Nanobody replacements against a bacterial PilZ domain-containing protein

How can a binder cover the nonpolar parts of a surface without stranding the polar groups among them? This site on a bacterial PilZ domain-containing protein mixes aliphatic side chains with carboxylates, a histidine, an arginine and exposed backbone, and a polar group that gives up its water generally needs a new partner.

The target sequence is: MAETMDPHSIVVVSLHSPKERLWGELLDVSSAGVTLRGIDLGSFDHFVSEVLHPEGDRIGLPTLFFPMLRIERIALDEARGSVPSLAETFEKKVGRSLVDYLAQFA

The binder is a nanobody, starting from this sequence: QLQLVESGGGLVQAGGSLRLSCTASGSVAIMGWFRQGPGKEREFVASIGWDTDTTYYADSVKGRFTISRDNAKNTLYLQMNSLKSEDTAVYYCAAIARGETFGRFAHWGKGTRVTVSS

The predicted pose of the binder on its target:
């Protein structure tokens, strides 16, 4: 049971110059860079609120590209001890799995 | 208990074509193809969203392989054209099931072997 960094994995991407952390769905990793459907990590709670209280069309996660020179690391969004992953937190707060929610935009 | 059953593998000459199929026994959100060549690590080939036309391809197969789906038959396809010896591998169907908490390919078929001869 090996966890791998395949496309569609939910990840946190750490950037430098400037430092940023993005959370979302990994779409591609190449020598040129990383493509992510994601948002700033600090905007997670706002995203959950938008999903729960939509003002019209359902919202997804925007598609972003970061040049490889900006990539510090990519980490899986996974639970650590008693701290749930953000995908688990989304499901608890929204009542619907993140996988199912994002599939309507994939 | 999502089950994935591949078919369509075989022996084909370089430059030829082959179509793989994979039938899923349950609800899926995303399906894809992976492959493992002799002495190599498993690698991503292509994926498709089950509710959209959005597809993703590994660079090594872009322009030669086409992933598609038939939702009525709950079946995934991979059309492989312009086959090269480097495409020789066991091809695995994989899925991200609906309702799962973690977005990862957690469901796998047993694979279908593709051999491309010179």
């Amino acid at each position: 049971m090996a966890e791998t960094m395949d496309p569609h994995s939910i990840v946190v991407v750490s950037l430098h110059s400037p430092k940023e952390r993005l959370w979302g769905e990994l779409l591609d990793v190449s020598s040129a860079g990383v493509t992510l459907r994601g948002i700033d990590l600090g905007s997670f709670d706002h995203f959950v609120s938008e999903v729960l209280h939509p003002e019209g069309d359902r919202i997804g996660l925007p598609t972003l590209f970061f040049p490889m020179l900006r990539i510090e690391r990519i980490a899986l969004d996974e639970a650590r001890g008693s701290v749930p992953s953000l995908a688990e937190t989304f499901e608890k707060k929204v009542g619907r799995s993140l996988v199912d929610y994002l599939a309507q935009f994939a | 208990q999502l089950q994935l059953v591949e078919s369509g593998g075989g022996l084909v000459q370089a430059g030829g074509s082959l179509r793989l199929s994979c039938t899923a026994s349950g609800s899926v959100a995303i399906m894809g193809w992976f492959r493992q060549g002799p002495g190599k690590e498993r690698e991503f080939v292509a994926s498709i969203g089950w509710d959209t036309d959005t597809t993703y391809y590994a660079d090594s197969v872009k322009g030669r392989f086409t992933i598609s789906r038939d939702n009525a038959k709950n079946t995934l396809y991979l059309q492989m054209n312009s086959l090269k010896s480097e495409d020789t591998a066991v091809y695995y169907c994989a899925a991200i099931a609906r309702g799962e908490t973690f977005g990862r390919f957690a469901h796998w078929g047993k694979g279908t072997r593709v051999t491309v001869s010179s």

All structures and outcomes here come from computed predictions of the interface, and none from measurement. Numbering is sequential along each chain, with no antibody scheme applied. Each variant makes one replacement in the parent sequence, meaning the best design so far, and is compared with it.

1. Binder Tyr56, just past the CDR2 loop, lies against target His8 and Leu27. How does lysine in place of Tyr56 change affinity? It is predicted to lower it sharply, so tyrosine stays. The variant cannot be placed reliably on the target, which leaves its contacts unknown. A flexible, charged chain is probably a poor substitute for a broad ring that covers both a histidine and a leucine.

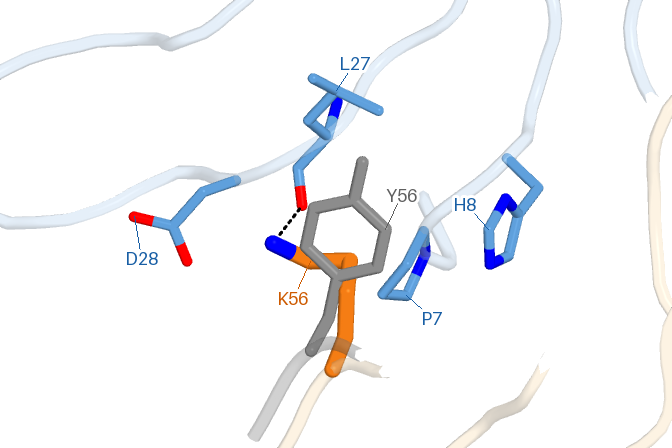
Lysine in place of Tyr56, with the old side chain gray, the new one orange, and target Pro7, His8, Leu27 and Asp28 blue. The close-ups each come from a single predicted structure, whose polar contacts are dashed; the discussion ignores those that don't recur across predictions.

2. Binder Arg98, in CDR3, only grazes target Asp100 and Ala103. What happens to binding with glutamine in place of Arg98? Predicted binding falls steeply, and arginine is kept. No dependable arrangement of the complex emerges. The positive charge may matter near the target aspartate, although such light contact does not account for so large a loss.

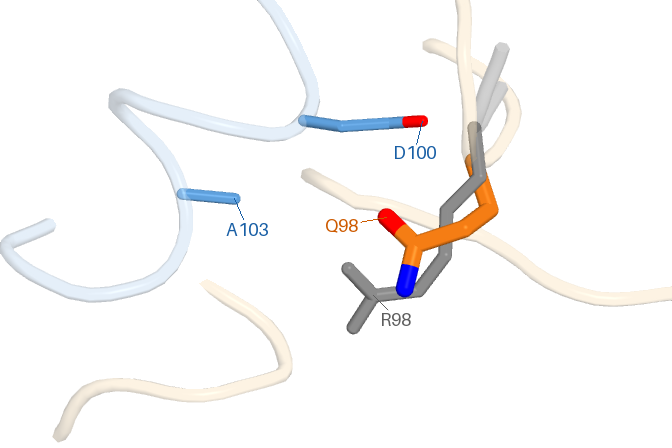
Glutamine in place of Arg98, with the variant laid onto the parent's pose beside target Asp100 and Ala103.

3. Binder Phe102, also in CDR3, rests on target Glu88. Which verdict describes the predicted effect on binding of asparagine in place of Phe102? Improvement. The backbone of the new residue forms a hydrogen bond with the backbone of target Ile10. A smaller, polar residue may fit better than a bulky hydrophobic ring beside a carboxylate. This variant becomes the parent sequence.

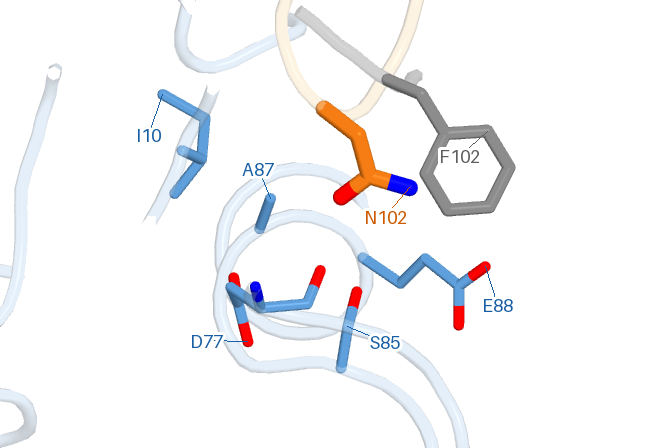
Asparagine in place of Phe102, with target Ile10, Asp77, Ser85, Ala87 and Glu88.

4. Binder Thr101 meets a target helix, touching Ala87 and Glu88 and hydrogen bonding to Glu91. Is it true or false that proline in place of Thr101 changes binding very little? False; modelled binding deteriorates, and threonine stays. Of those three partners proline keeps only Glu88, while binder Arg104 gains a salt bridge to target Glu3. The cost could lie in the missing contacts or in proline's restriction of the loop backbone, and this variant alone cannot separate the two.

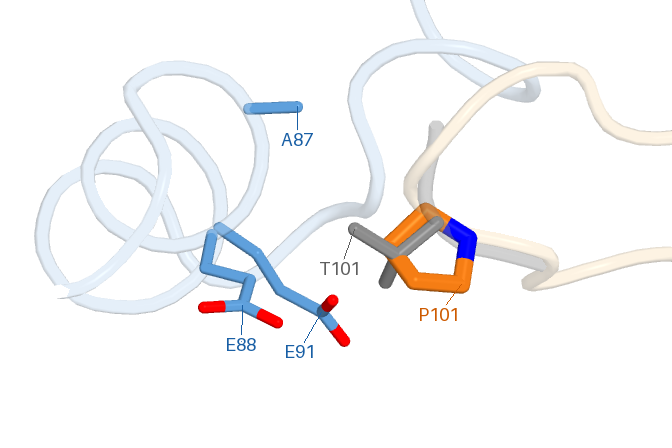
Proline in place of Thr101, with target Ala87, Glu88 and Glu91.

5. Binder Gly49, in CDR2, has no consistent contact with the target. How does tyrosine in place of Gly49 change affinity? It is expected to raise it greatly. The tyrosine lies against target His8, Ala103 and Ala106 and hydrogen bonds to His8, Glu25 and Arg37. It appears to fill vacant space while supplying a partner to polar groups, outweighing the loss of the backbone bond between binder Asn102 and target Ile10. Tyr49 joins Asn102 in the parent sequence.

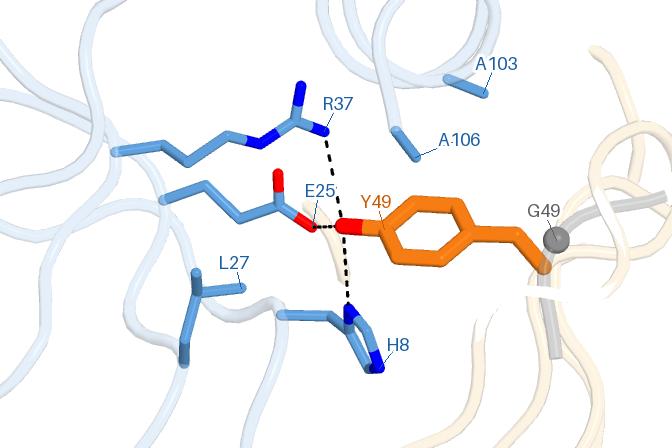
Tyrosine in place of Gly49, with target His8, Glu25, Leu27, Arg37, Ala103 and Ala106.

6. Binder Tyr49 now touches target His8, Glu25, Arg37, Ala103 and Ala106. What happens to binding with histidine in place of Tyr49? It is predicted to drop a long way, so tyrosine remains. Histidine retains only the contact with Ala103, probably because it is too short to reach the polar partners or fill the space. Binder Thr52 also stops resting on target Ala106, and new contacts elsewhere, including backbone bonds to target Ser9 and Ile10, do not compensate.

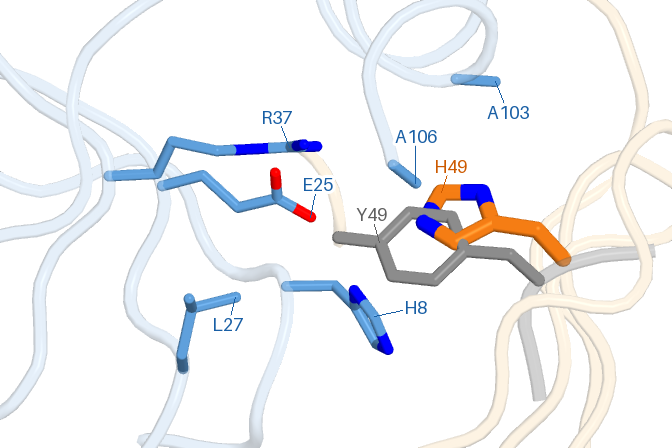
Histidine in place of Tyr49, with target His8, Glu25, Arg37, Ala103 and Ala106.

7. Binder Arg98 still brushes target Asp100. What is the computed consequence for binding of glutamate in place of Arg98? Decline. Glutamate makes the same faint contact, and CDR3 gains backbone hydrogen bonds to target Ser9 and Ser97. Losing a positive charge near an aspartate is a plausible cause. Charge alone does not explain why neutral glutamine shows the larger drop, though that comparison uses a different parent sequence. Arginine stays.

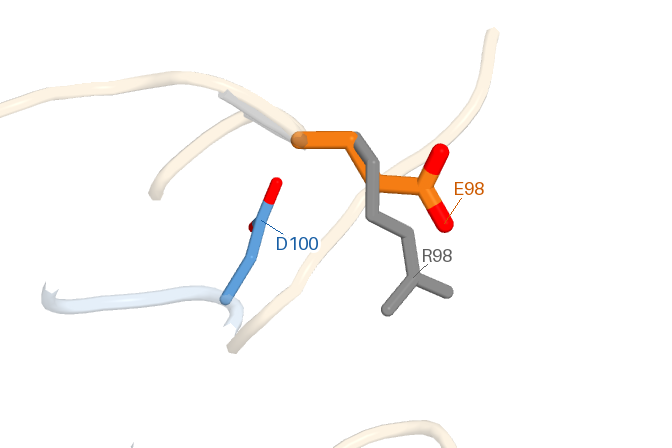
Glutamate in place of Arg98, beside target Asp100.

8. Is it true or false that lysine in place of binder Arg98, at the same glancing contact with target Asp100, changes binding very little? True, according to the prediction. Lysine touches the aspartate just as lightly, and binder Arg42 picks up a hydrogen bond to target Thr4 and a salt bridge to Asp6. Together, the replacements at position 98 suggest that a long, positive side chain is what matters. The parent sequence keeps arginine.

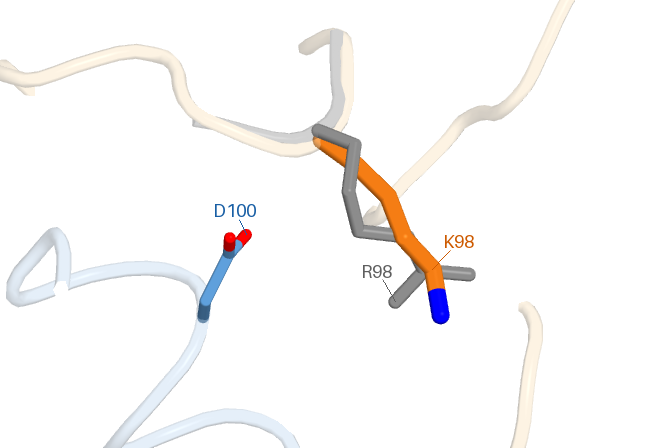
Lysine in place of Arg98, beside target Asp100.

9. Binder Tyr49 combines ring packing with hydrogen bonds to target His8, Glu25 and Arg37. How does arginine in place of Tyr49 change affinity? Predicted affinity is about the same, and tyrosine is retained. Arginine forms a salt bridge with Glu25 but brings its charge near that of Arg37, and binder Thr54 loses hold of target Ala106. The salt bridge may offset these costs, which suggests that reaching Glu25 with a hydrogen bond donor is valuable.

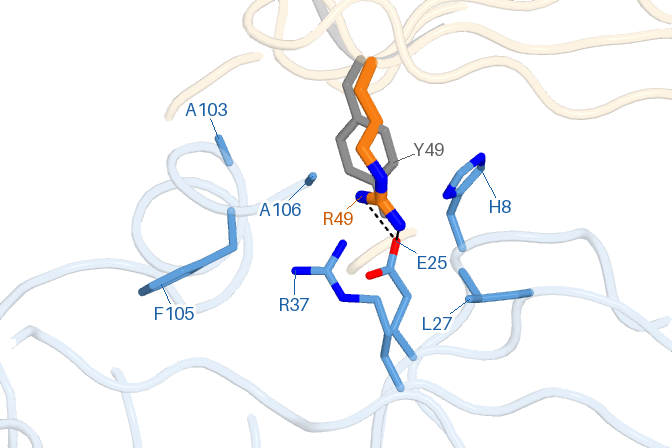
Arginine in place of Tyr49, with target His8, Glu25, Arg37, Ala103 and Ala106.

10. Binder Asn102 now only skims several target residues, including Ile10, Asp77, Glu88 and Val99. What happens to binding with serine in place of Asn102? It is expected to stay put. Serine keeps just a light touch on Val99. The earlier gain at this position therefore probably owes more to removing phenylalanine than to anything specific to asparagine, which stays in the parent sequence.

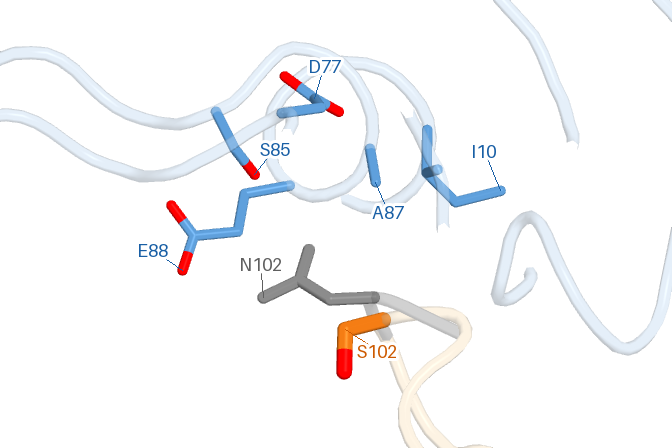
Serine in place of Asn102, with target Ile10, Asp77, Ser85, Ala87 and Glu88.

11. Phenylalanine in place of binder Tyr49 removes only the hydroxyl from a residue that hydrogen bonds to target His8, Glu25 and Arg37. Which word sums up the predicted effect on binding? Decline. The ring still lies against target His8, Ala103 and Ala106, but the hydrogen bonds disappear. Packing seems to supply only part of tyrosine's benefit, with the hydroxyl adding the rest. Tyrosine is kept.

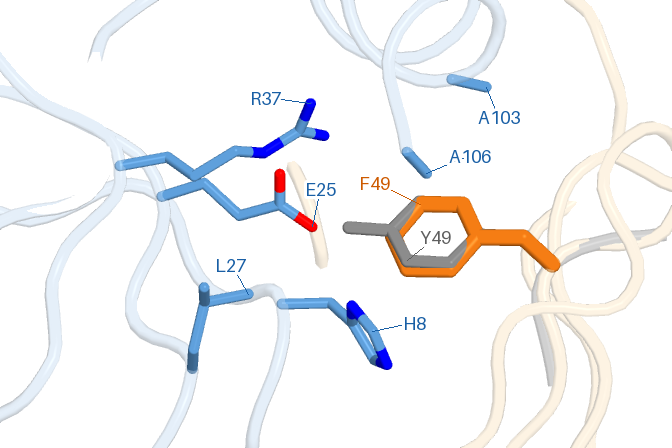
Phenylalanine in place of Tyr49, with target His8, Glu25, Arg37, Ala103 and Ala106.

12. Binder Ile30, in CDR1, presses against target His8. Is it true or false that threonine in place of Ile30 makes little difference? False; computed binding weakens, and isoleucine stays. Threonine still touches His8, and binder Thr52 gains contact with target Gln104, so the contacts do not explain the loss. A smaller, more polar side chain may simply cover the histidine less well.

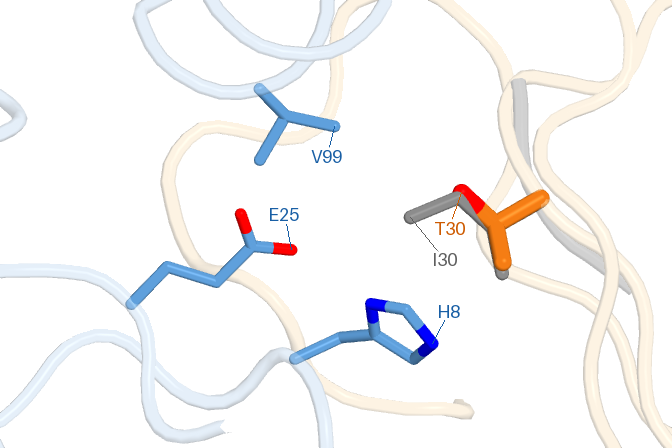
Threonine in place of Ile30, with target His8, Glu25 and Val99.

13. Binder Phe105, in CDR3, also leans on target His8. How does tryptophan in place of Phe105 change affinity? The prediction leaves it roughly unchanged. Tryptophan keeps that contact, reaches target Asp6 and hydrogen bonds to the backbone of Pro7, while binder Ile96 shifts from target His8 to Val99. The larger ring's gains may be balanced by its neighbor's rearrangement. The parent sequence keeps phenylalanine.

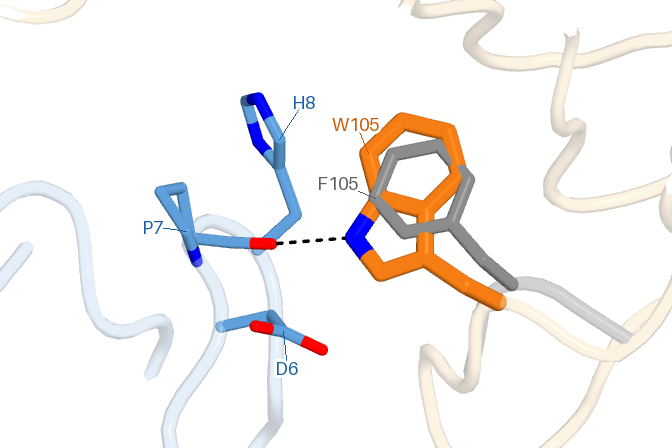
Tryptophan in place of Phe105, with target Asp6, Pro7 and His8.

14. Binder Gly99 hydrogen bonds through its backbone to target Asp100. What happens to binding with isoleucine in place of Gly99? Modelled binding falls sharply, so glycine remains. Isoleucine finds no lasting contact, and the nanobody sits differently on the target. The loop probably needs glycine's small size or backbone freedom to approach the aspartate.

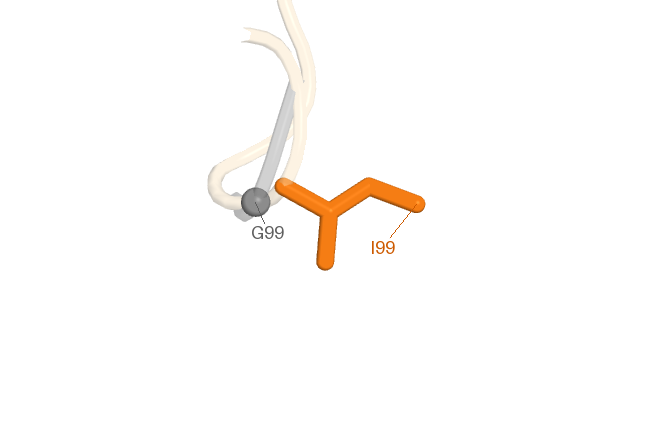
Isoleucine in place of Gly99, with the parent binder laid onto the variant's pose and no target residue near enough to draw.

15. Binder Thr101 touches target Ala87 and Glu88 and hydrogen bonds to Glu91. What change in binding is predicted for glycine in place of Thr101? None, or nearly so. Glycine makes only faint contacts, binder Gly103 gains a backbone bond to target Ser9, and binder Ile96 leaves target His8. Threonine stays, but its contacts appear dispensable, which points to backbone restriction as the likelier problem with proline.

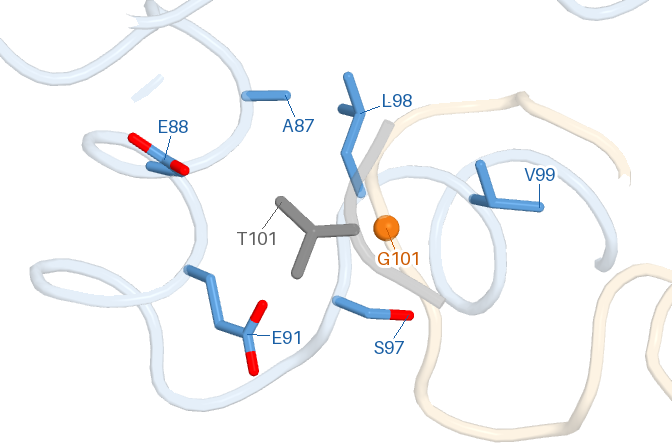
Glycine in place of Thr101, with target Ala87, Glu88, Glu91, Ser97, Leu98 and Val99.

16. Methionine in place of binder Ile30 exchanges one hydrophobic side chain for another beside target His8. Is it true or false that binding changes very little? False; predicted binding deteriorates severely, and isoleucine is kept. Methionine still touches His8, binder Ile96 loses that contact, and binder Gly103 bonds to target Ser9. The same shifts are harmless in the preceding variant, so they are an unlikely explanation. Considered alongside threonine, methionine suggests that this position needs both a branched shape and a nonpolar surface.

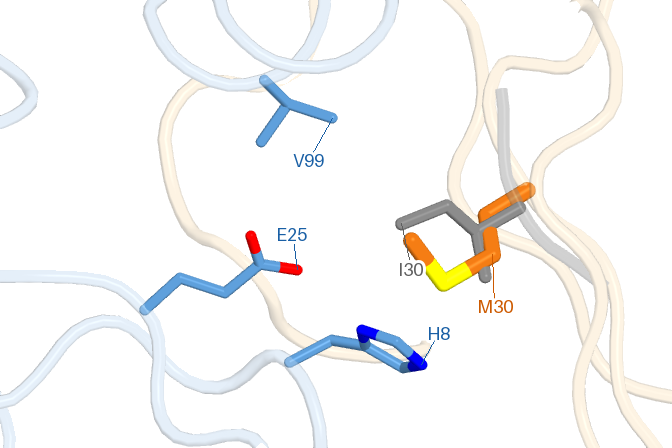
Methionine in place of Ile30, with target His8, Glu25 and Val99.

17. Binder Glu100, in CDR3, makes marginal contact with target Ser97 and Val99. How does serine in place of Glu100 change affinity? It is predicted to raise it. The serine's backbone hydrogen bonds to Ser97, and binder Arg42 forms a salt bridge with target Asp6. Both interactions also appear in variants that bring no gain, so removing a negative charge near the target's acidic helices may be part of the reason. Ser100 enters the parent sequence.

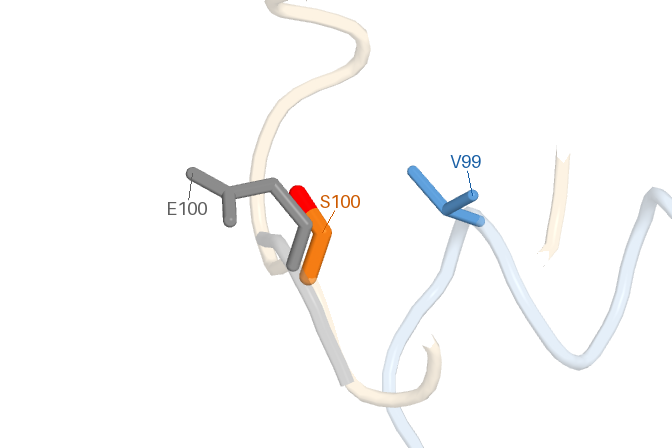
Serine in place of Glu100, beside target Val99.

18. Binder Thr54, in CDR2, rests on target Ala106 and hydrogen bonds to its backbone. What happens to binding with serine in place of Thr54? It is expected to hold about steady. Serine preserves both interactions, although the salt bridge from binder Arg42 to target Asp6 is lost. The hydroxyl that the two residues share seems sufficient, with threonine's methyl adding little. The parent sequence keeps threonine.

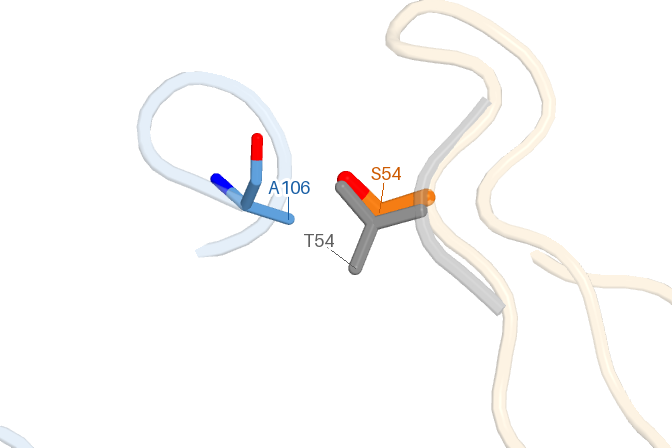
Serine in place of Thr54, beside target Ala106.

The best design overall is variant 17, with tyrosine in place of Gly49, serine in place of Glu100 and asparagine in place of Phe102. It is predicted to bind far better than the starting design, and its interface is modelled with confidence.

Its sequence is: QLQLVESGGGLVQAGGSLRLSCTASGSVAIMGWFRQGPGKEREFVASIYWDTDTTYYADSVKGRFTISRDNAKNTLYLQMNSLKSEDTAVYYCAAIARGSTNGRFAHWGKGTRVTVSS

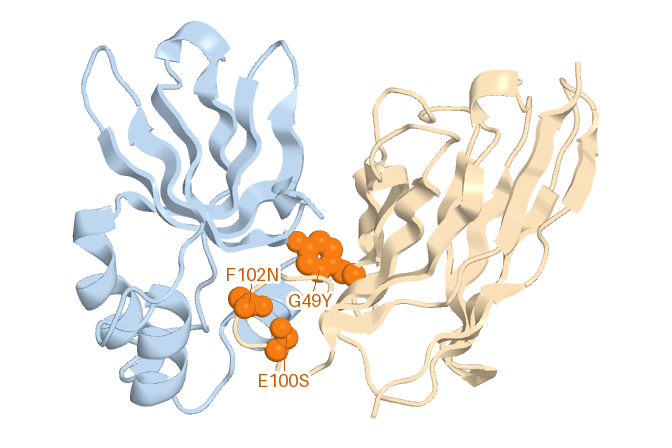
The whole final complex, with the target pale blue, the binder pale orange and the side chains that differ from the start as orange spheres.

The predictions favor a binder that surrounds target His8, here with binder Ile30, Ser47, Tyr49, Tyr56, Ile96 and Phe105. Position 49 does best with a side chain long enough to donate a hydrogen bond to target Glu25: tyrosine does so while packing its ring, and arginine serves about as well. Isoleucine is preferred at binder position 30 and tyrosine at 56, while 105 accepts phenylalanine or tryptophan. Threonine or serine at 54 holds the backbone of target Ala106, and binder Phe34 and Phe44 cover target Asp6 and Pro7.

Along the binder's CDR3, the predictions favor arginine or lysine at 98, glycine at 99, serine over glutamate at 100, threonine or glycine at 101, and a small polar residue at 102. They argue against acidic side chains at 98 and 100, a bulky branched one at 99, proline at 101 and phenylalanine at 102. Around target His8, they disfavor lysine at binder position 56, threonine or methionine at 30, and residues at 49 that leave target Glu25 without a partner from the binder.